User: The target is a DNA-binding protein from an unclassified Okeania.

Target sequence: MSRISKIQTKGKIDRQVYLKGTVESKAPFLETGAYELTDDTGSIWIFTKAELPEVGTEITIKGRISYQSIVVPELGNQDVGDFYVEEIERVEVENQNQEENEQQ

Starting nanobody: EVQLVESGGGLVQAGGSLRLSCAASGFTGSILVMTWYRQAPGKEREWVAAIFSGGLAEYADSVKGRFTISRDNSKNTVYLQMNSLKPEDTAVYYCNVQIKRSRYDSDFYWGQGTQVTVSS

Computed backbone of the complex, before any changes:
Amino acid sequence: MSRISKIQTKGKIDRQVYLKGTVESKAPFLETGAYELTDDTGSIWIFTKAELPEVGTEITIKGRISYQSIVVPELGNQDVGDFYVEEIERVEVENQNQEENEQQ
Amino acid sequence: EVQLVESGGGLVQAGGSLRLSCAASGFTGSILVMTWYRQAPGKEREWVAAIFSGGLAEYADSVKGRFTISRDNSKNTVYLQMNSLKPEDTAVYYCNVQIKRSRYDSDFYWGQGTQVTVSS
Repeated sequence: MSRISKIQTKGKIDRQVYLKGTVESKAPFLETGAYELTDDTGSIWIFTKAELPEVGTEITIKGRISYQSIVVPELGNQDVGDFYVEEIERVEVENQNQEENEQQ
Repeated sequence: EVQLVESGGGLVQAGGSLRLSCAASGFTGSILVMTWYRQAPGKEREWVAAIFSGGLAEYADSVKGRFTISRDNSKNTVYLQMNSLKPEDTAVYYCNVQIKRSRYDSDFYWGQGTQVTVSS
């Protein structure tokens, strides 16, 4: 299980990770959507083609790390991009043992 | 009360440019997503572009490459830079803002709309 803040500091684009958190917000689009997944280290947007989970739900997902670089010439070529996650699978967390935690 | 003030619409020749603005005020909490929609005469309202609090932007295929969405968080304002305008872009453009008041409490708010007319 990866912490959200770790993705934003050490995350590698296209690496697959497992995340556990609570859904705080959702932003539906036409054929896709995004939801805000929050743990005690931070928040990140999860993009998915599946149905958006209900706000307040605690979920575990498998996802792929992505980054969108956004350089705005009108603002002096600042990169205002951010990391996000593309959901691959929505999973449940089984009761963990110490070996699983140490392997991560 | 939440207020959304849209501006920047008008009449422009095909191939021209316009920049729309939408300033949000009168609320507590934070803005999560700011979105532009448009509605042409005789058509359903359609999604155009969205920008998230972190700067991530998404565009409808019909405007990708011509329109750029941006936001100024210090002014709670979203912009839509529209270049290479076509008569098909003629519509009323609506600002939509998602405001998060608490951990699980957010709502969407709509502006009054601003008319964009592109003449051939």

All structures and binding effects here are predicted by computation, not measured.

Numbering each chain sequentially, what happens with asparagine in place of Lys100, in the binder's CDR3?

Expert: Predicted binding is sharply reduced. Lys100 forms salt bridges with the target's Glu24 and Glu36, whereas the variant cannot be placed reliably on the target. A short, neutral side chain probably cannot hold this acidic patch. The starting design remains the baseline.

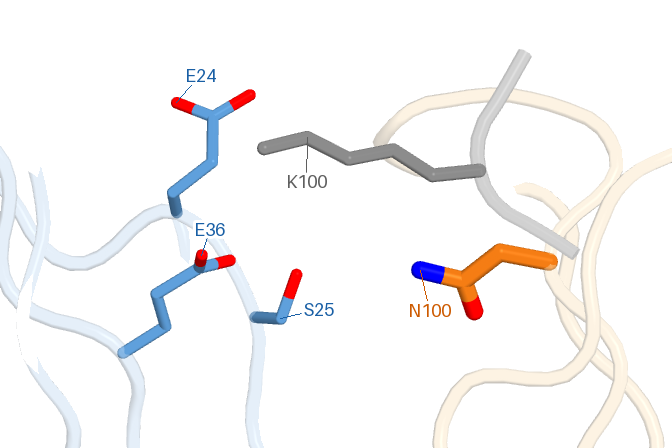
Asparagine (orange) in place of binder Lys100 (gray), with target Glu24, Ser25 and Glu36 (blue). The close-ups each come from a single predicted structure, whose polar contacts are dashed; only those that persist from model to model count as bonds in the text.

User: What about tryptophan in place of Glu58, in CDR2?

Expert: The modelled interaction gets stronger, and this variant becomes the baseline. Glutamate lies against target Phe47, while tryptophan reaches Tyr84 too, suggesting that this aromatic patch prefers a broad ring to a charge. The binder also shifts, gaining contacts with target Ser25, Phe29 and Leu30 and giving up some with Trp45 and Phe47.

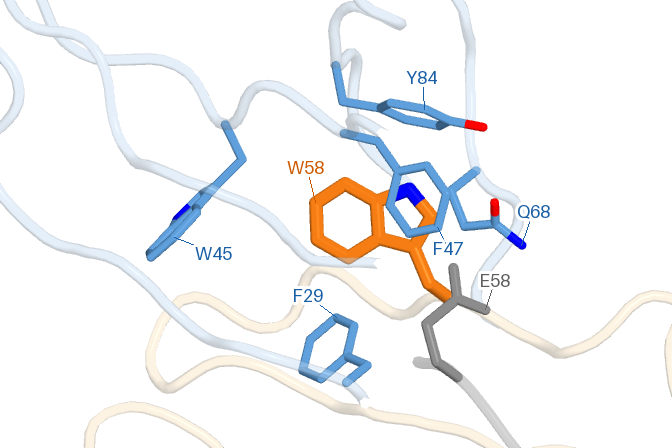
Tryptophan in place of binder Glu58, with target Phe29, Phe47 and Tyr84.

User: And histidine in place of Tyr104, in CDR3?

Expert: Predicted binding is essentially unchanged, so tyrosine stays. Either ring rests on target Val55, which may be all this position needs to do.

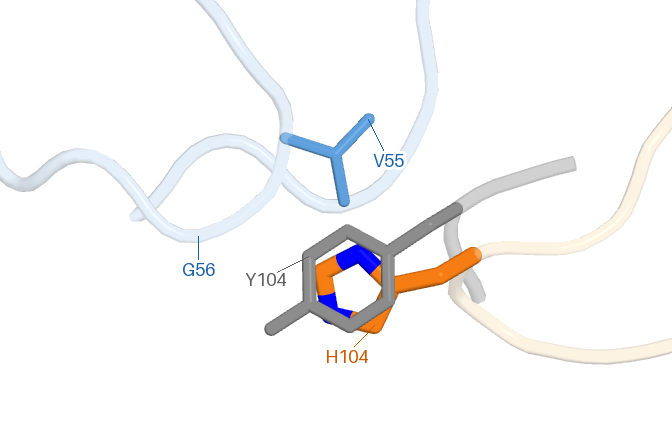
Histidine in place of binder Tyr104, with target Val55 and Gly56.

User: What does leucine in place of Phe52 do in CDR2?

Expert: It is expected to help, and it joins the baseline. Phenylalanine touches target Ala27, Phe29, Ala34 and Trp45, of which leucine keeps only Trp45. However, binder Trp58 now reaches target Phe29, and binder Val33 meets target Ala27. The smaller side chain may let its neighbors settle closer.

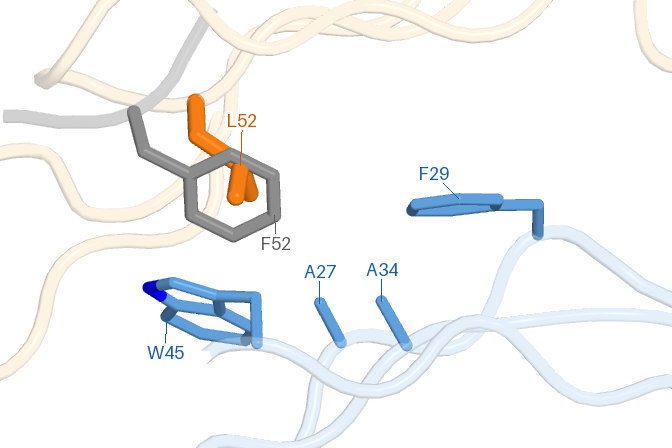
Leucine in place of binder Phe52, with target Ala27, Phe29, Ala34 and Trp45.

User: How does glutamine in place of the binder's Trp58 fare?

Expert: Computed binding goes down steeply. Tryptophan spans target Phe29, Ala34, Phe47 and Tyr84, but glutamine retains just Phe47. A slim polar side chain apparently cannot cover this hydrophobic surface, and Trp58 is kept.

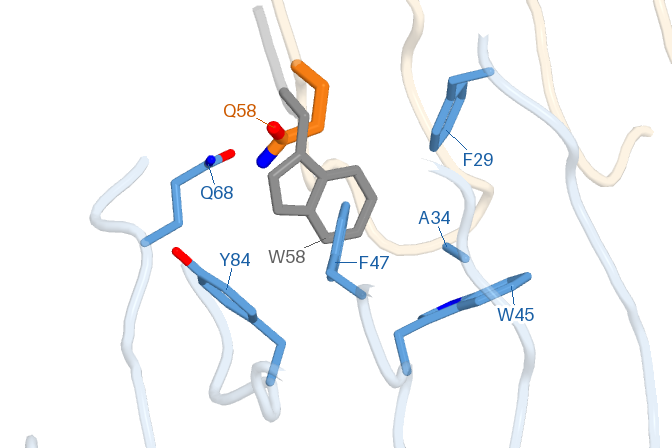
Glutamine in place of binder Trp58, with target Phe29, Ala34, Phe47 and Tyr84.

User: In CDR1, what about isoleucine in place of Val33?

Expert: This mutation is computed to be unfavorable, so valine stays. Isoleucine keeps the contact with target Ala27 and adds Phe29, while binder Tyr37 gains a hydrogen bond to the backbone of target Leu30. These gains do not explain the decline.

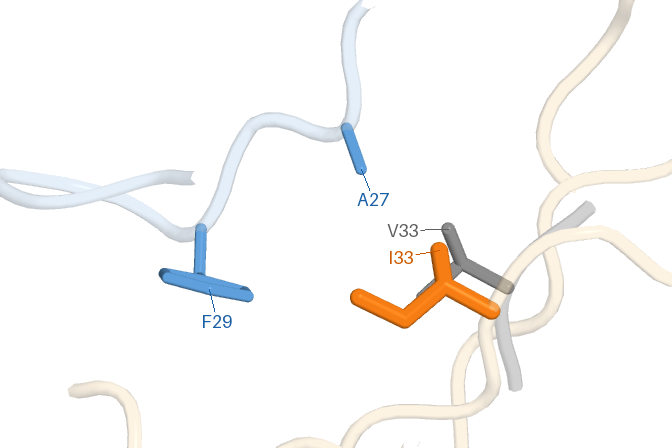
Isoleucine in place of binder Val33, with target Ala27 and Phe29.

User: And asparagine in place of Arg103, in CDR3?

Expert: Computed binding stays about level, and the baseline stands. Arginine lies against target Glu24 and Val55 and forms a salt bridge with the glutamate, whereas asparagine only grazes them. That bridge seems to contribute little, as is common for charge pairs exposed to water.

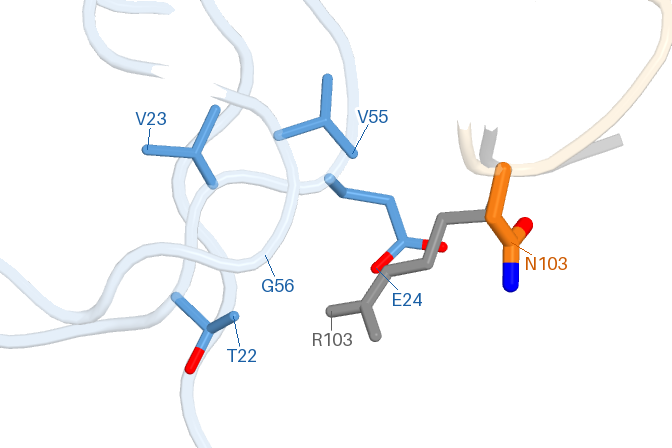
Asparagine in place of binder Arg103, with target Glu24 and Val55.

User: What if CDR2 has both isoleucine in place of Leu56 and arginine in place of Ala57?

Expert: The modelled interaction gets much weaker, and neither is kept. Position 56 trades target Gln68 for Phe47 while holding Trp45, Asp82 and Tyr84. Position 57 preserves its backbone hydrogen bond to target Gln68 and adds a contact with Ile70. Binder Trp58 loses target Phe29, hinting at disturbed packing, but neither mutation can be blamed alone.

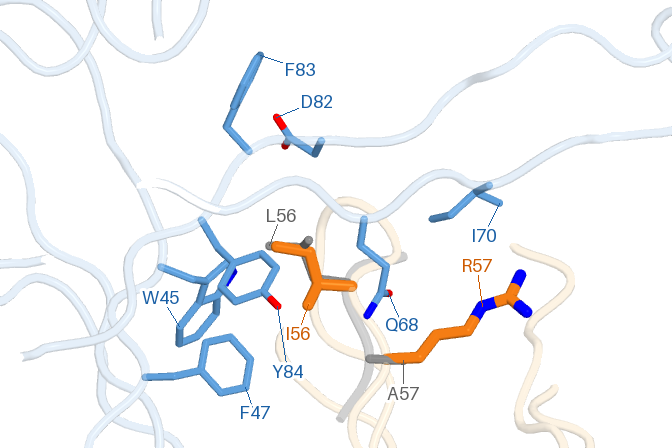
Isoleucine and arginine in place of binder Leu56 and Ala57, with target Trp45, Phe47, Gln68 and Ile70.

User: How about aspartate in place of Ser106 together with tyrosine in place of Phe108, in CDR3?

Expert: Predicted binding is improved, and both enter the baseline. Neither serine nor aspartate at 106 makes a lasting contact with the target, and either ring at 108 sits on target Pro28. The contacts reveal neither the reason for the gain nor which mutation supplies it.

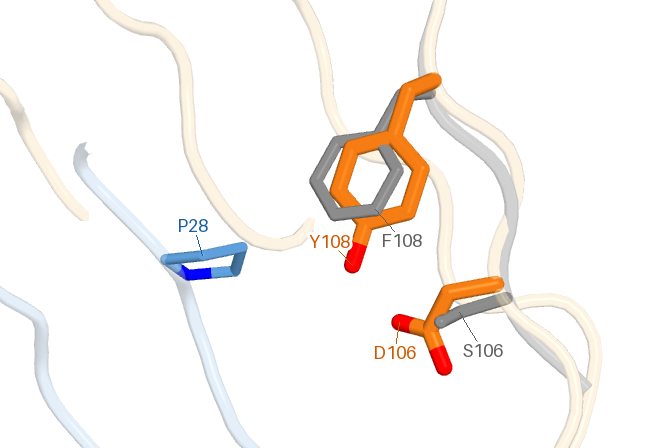
Aspartate and tyrosine in place of binder Ser106 and Phe108, with target Pro28.

User: What comes of alanine in place of Gly55, in CDR2?

Expert: It is expected to hurt badly, so glycine remains. Both residues merely brush target Gln68 and Ile70, leaving no explanation in the contacts. The loop may need a backbone shape that only glycine adopts easily.

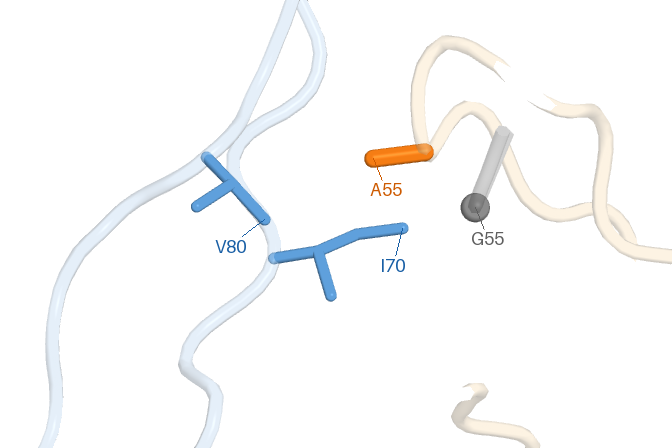
Alanine in place of binder Gly55, with target Ile70 and Val80.

User: And valine in place of the neighboring Leu56?

Expert: Computed binding goes down, and leucine is retained. Leucine touches target Trp45, Gln68, Asp82 and Tyr84, while valine meets only Tyr84. It is probably too short to fill the site.

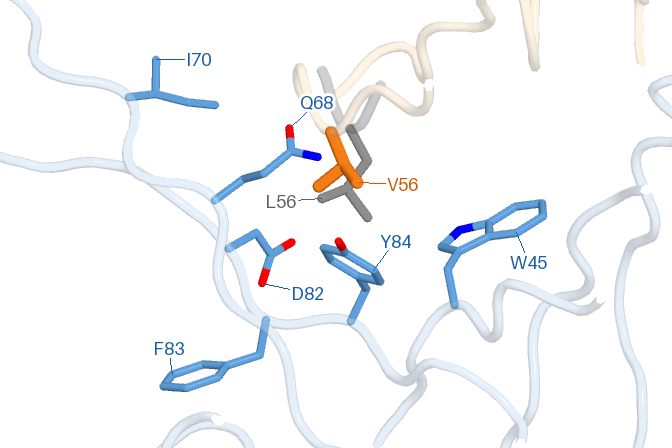
Valine in place of binder Leu56, with target Trp45, Gln68, Asp82 and Tyr84.

User: What about valine in place of Leu32 in CDR1, plus methionine in place of Trp58 in CDR2?

Expert: The pair is computed to be strongly unfavorable and is dropped. Either residue at 32 touches target Trp45. Methionine keeps target Phe29 and Phe47 but loses Ala34 and Tyr84. Reduced coverage would fit the glutamine result at 58, although this variant does not separate the two mutations.

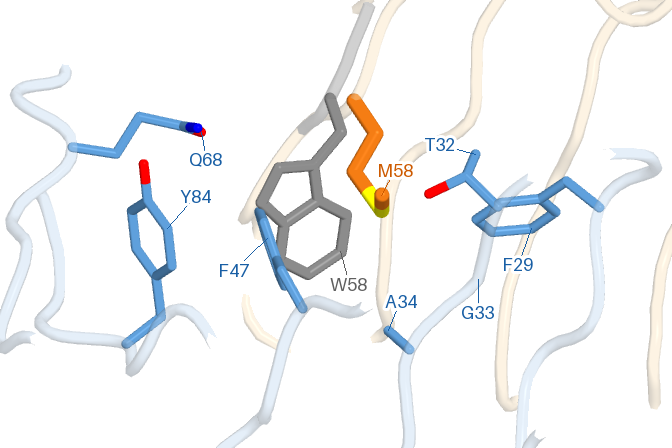
Methionine in place of binder Trp58, with target Phe29, Ala34, Phe47 and Tyr84.

User: What does isoleucine in place of Ala57 do in CDR2?

Expert: The modelled interaction is about as strong as before, and alanine stays. Both residues hydrogen-bond to target Gln68 through their backbone, which plausibly leaves the side chain some freedom.

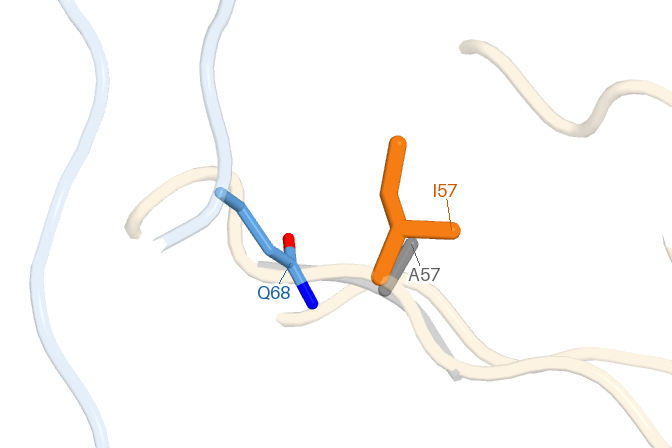
Isoleucine in place of binder Ala57, with target Gln68.

User: Suppose the binder goes back to phenylalanine in place of Leu52?

Expert: Predicted binding is reduced, so the baseline keeps leucine. The ring adds target Ala27, Phe29 and Phe47 to the existing Trp45 contact, but its neighbors rearrange. Alongside some gains, binder Trp47, Leu56 and Trp58 lose target Phe47, Asp82 and Ala34, respectively. Both directions of this swap favor leucine, perhaps because phenylalanine crowds the site.

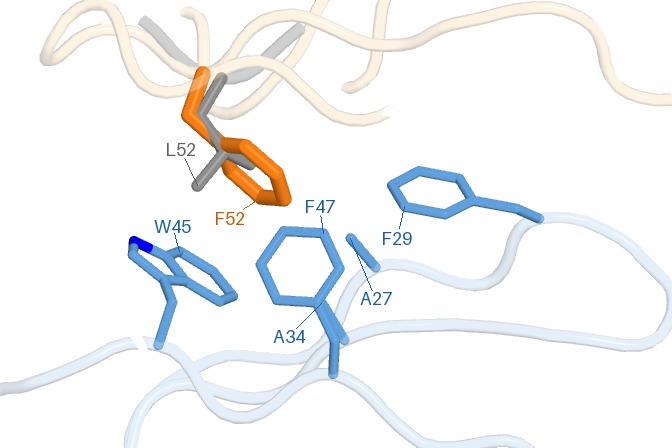
Phenylalanine in place of binder Leu52, with target Ala27, Phe29, Trp45 and Phe47.

User: How does tryptophan in place of Tyr104 fare in CDR3?

Expert: It is computed to be roughly neutral and is not adopted. Like tyrosine, it leans on target Val55, and the larger ring finds no additional partner.

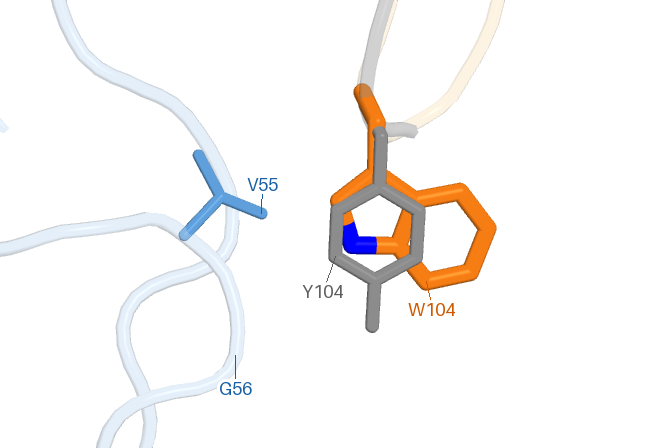
Tryptophan in place of binder Tyr104, with target Val55 and Gly56.

User: And serine in place of Ala50, in CDR2?

Expert: Computed binding hardly moves, so alanine remains. Both small side chains fit against target Phe29. Binder Tyr37 gains a hydrogen bond to that residue's backbone, with no evident benefit.

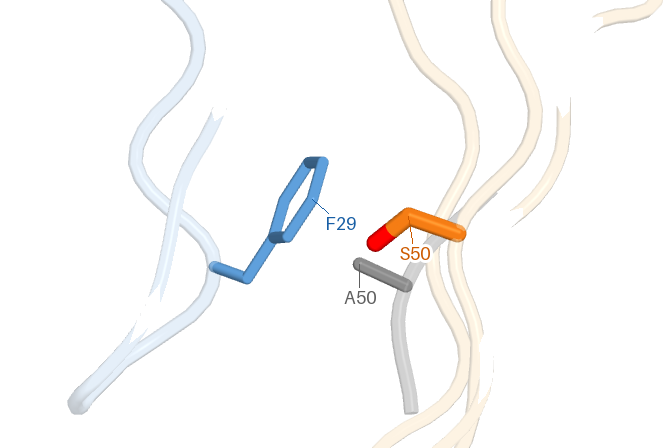
Serine in place of binder Ala50, with target Phe29.

User: In the same loop, what about phenylalanine in place of Leu56?

Expert: Predicted binding is greatly reduced, and leucine stays. The ring keeps leucine's partners and adds target Phe83, but binder Tyr37, Trp47 and Trp58 lose their contacts with target Leu30, Phe47 and Ala34, respectively. The extra bulk may pry the surrounding interface apart.

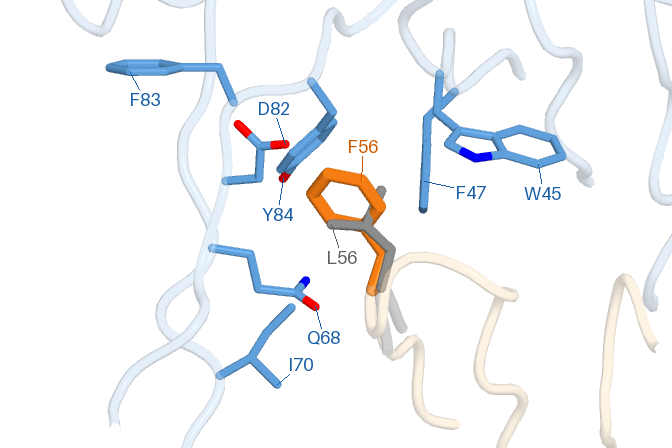
Phenylalanine in place of binder Leu56, with target Trp45, Gln68, Asp82, Phe83 and Tyr84.

User: What happens with serine in place of Tyr108, in CDR3?

Expert: It is expected neither to help nor to hurt, and tyrosine is kept. Serine gives up the contact with target Pro28, so that contact appears dispensable. This hints that binder Asp106 matters in the earlier paired gain, though no variant tests it alone.

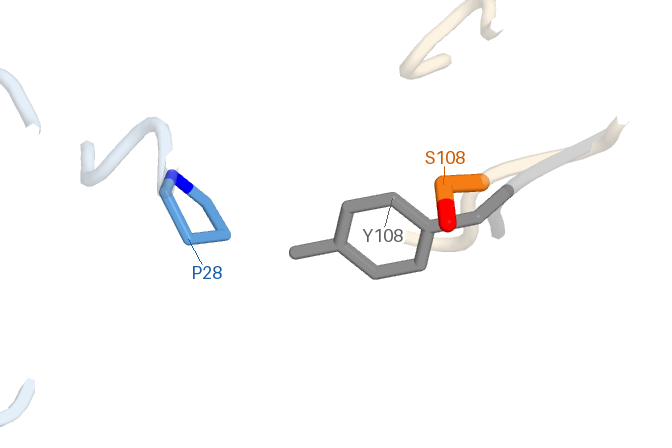
Serine in place of binder Tyr108, with target Pro28.

User: And lysine in place of Arg103, also in CDR3?

Expert: Predicted binding is practically unchanged, leaving arginine in the baseline. Lysine reproduces the salt bridge to target Glu24 and the packing against Glu24 and Val55. Since asparagine is tolerated too, the charge seems optional.

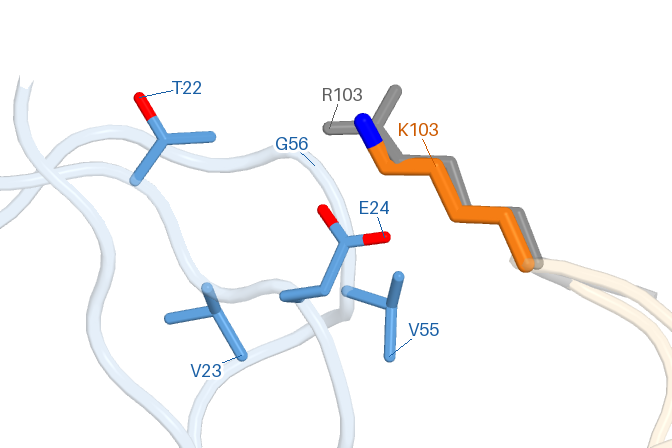
Lysine in place of binder Arg103, with target Glu24 and Val55.

User: Which design is best overall?

Expert: It has leucine in place of Phe52, tryptophan in place of Glu58, aspartate in place of Ser106 and tyrosine in place of Phe108. Its modelled interaction is much stronger than the starting design's, and its interface is predicted with confidence.

Final sequence: EVQLVESGGGLVQAGGSLRLSCAASGFTGSILVMTWYRQAPGKEREWVAAILSGGLAWYADSVKGRFTISRDNSKNTVYLQMNSLKPEDTAVYYCNVQIKRSRYDDDYYWGQGTQVTVSS

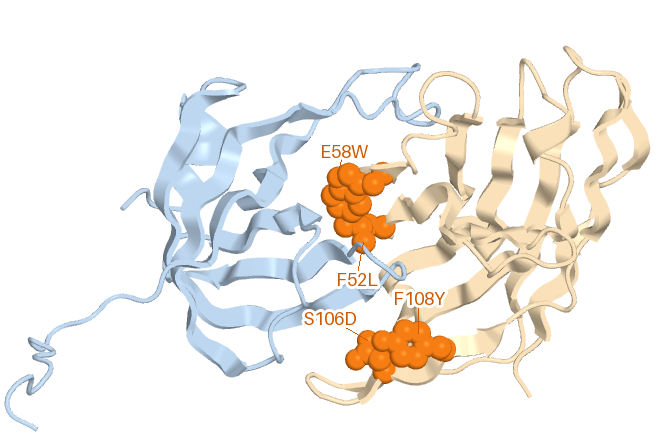
The final complex, with the target pale blue, the binder pale orange and side chains that differ from the start as orange spheres.

User: What does this target want from a binder?

Expert: The predictions favor well-fitted hydrophobic coverage of the target's Phe29, Trp45, Phe47 and Tyr84, mainly by CDR2 with support from the binder's Leu32, Tyr37 and Trp47. In CDR2, that means a broad tryptophan at 58, leucine over phenylalanine at 52, glycine at 55, and leucine at 56, where both smaller and larger replacements fare worse. Nearby, valine is preferred to isoleucine at 33.

In CDR3, they favor keeping Lys100, which in the final design hydrogen-bonds to the backbone of target Glu24, and the pairing of Asp106 with Tyr108, although that ring is replaceable. Binder positions 50, 57, 103 and 104 tolerate the single mutations tried.

The predictions argue against shrinking Trp58, putting a short neutral residue at 100, or adding bulk at 52, 55 or 56. Extra contacts at one position are a poor guide when they cost its neighbors their fit.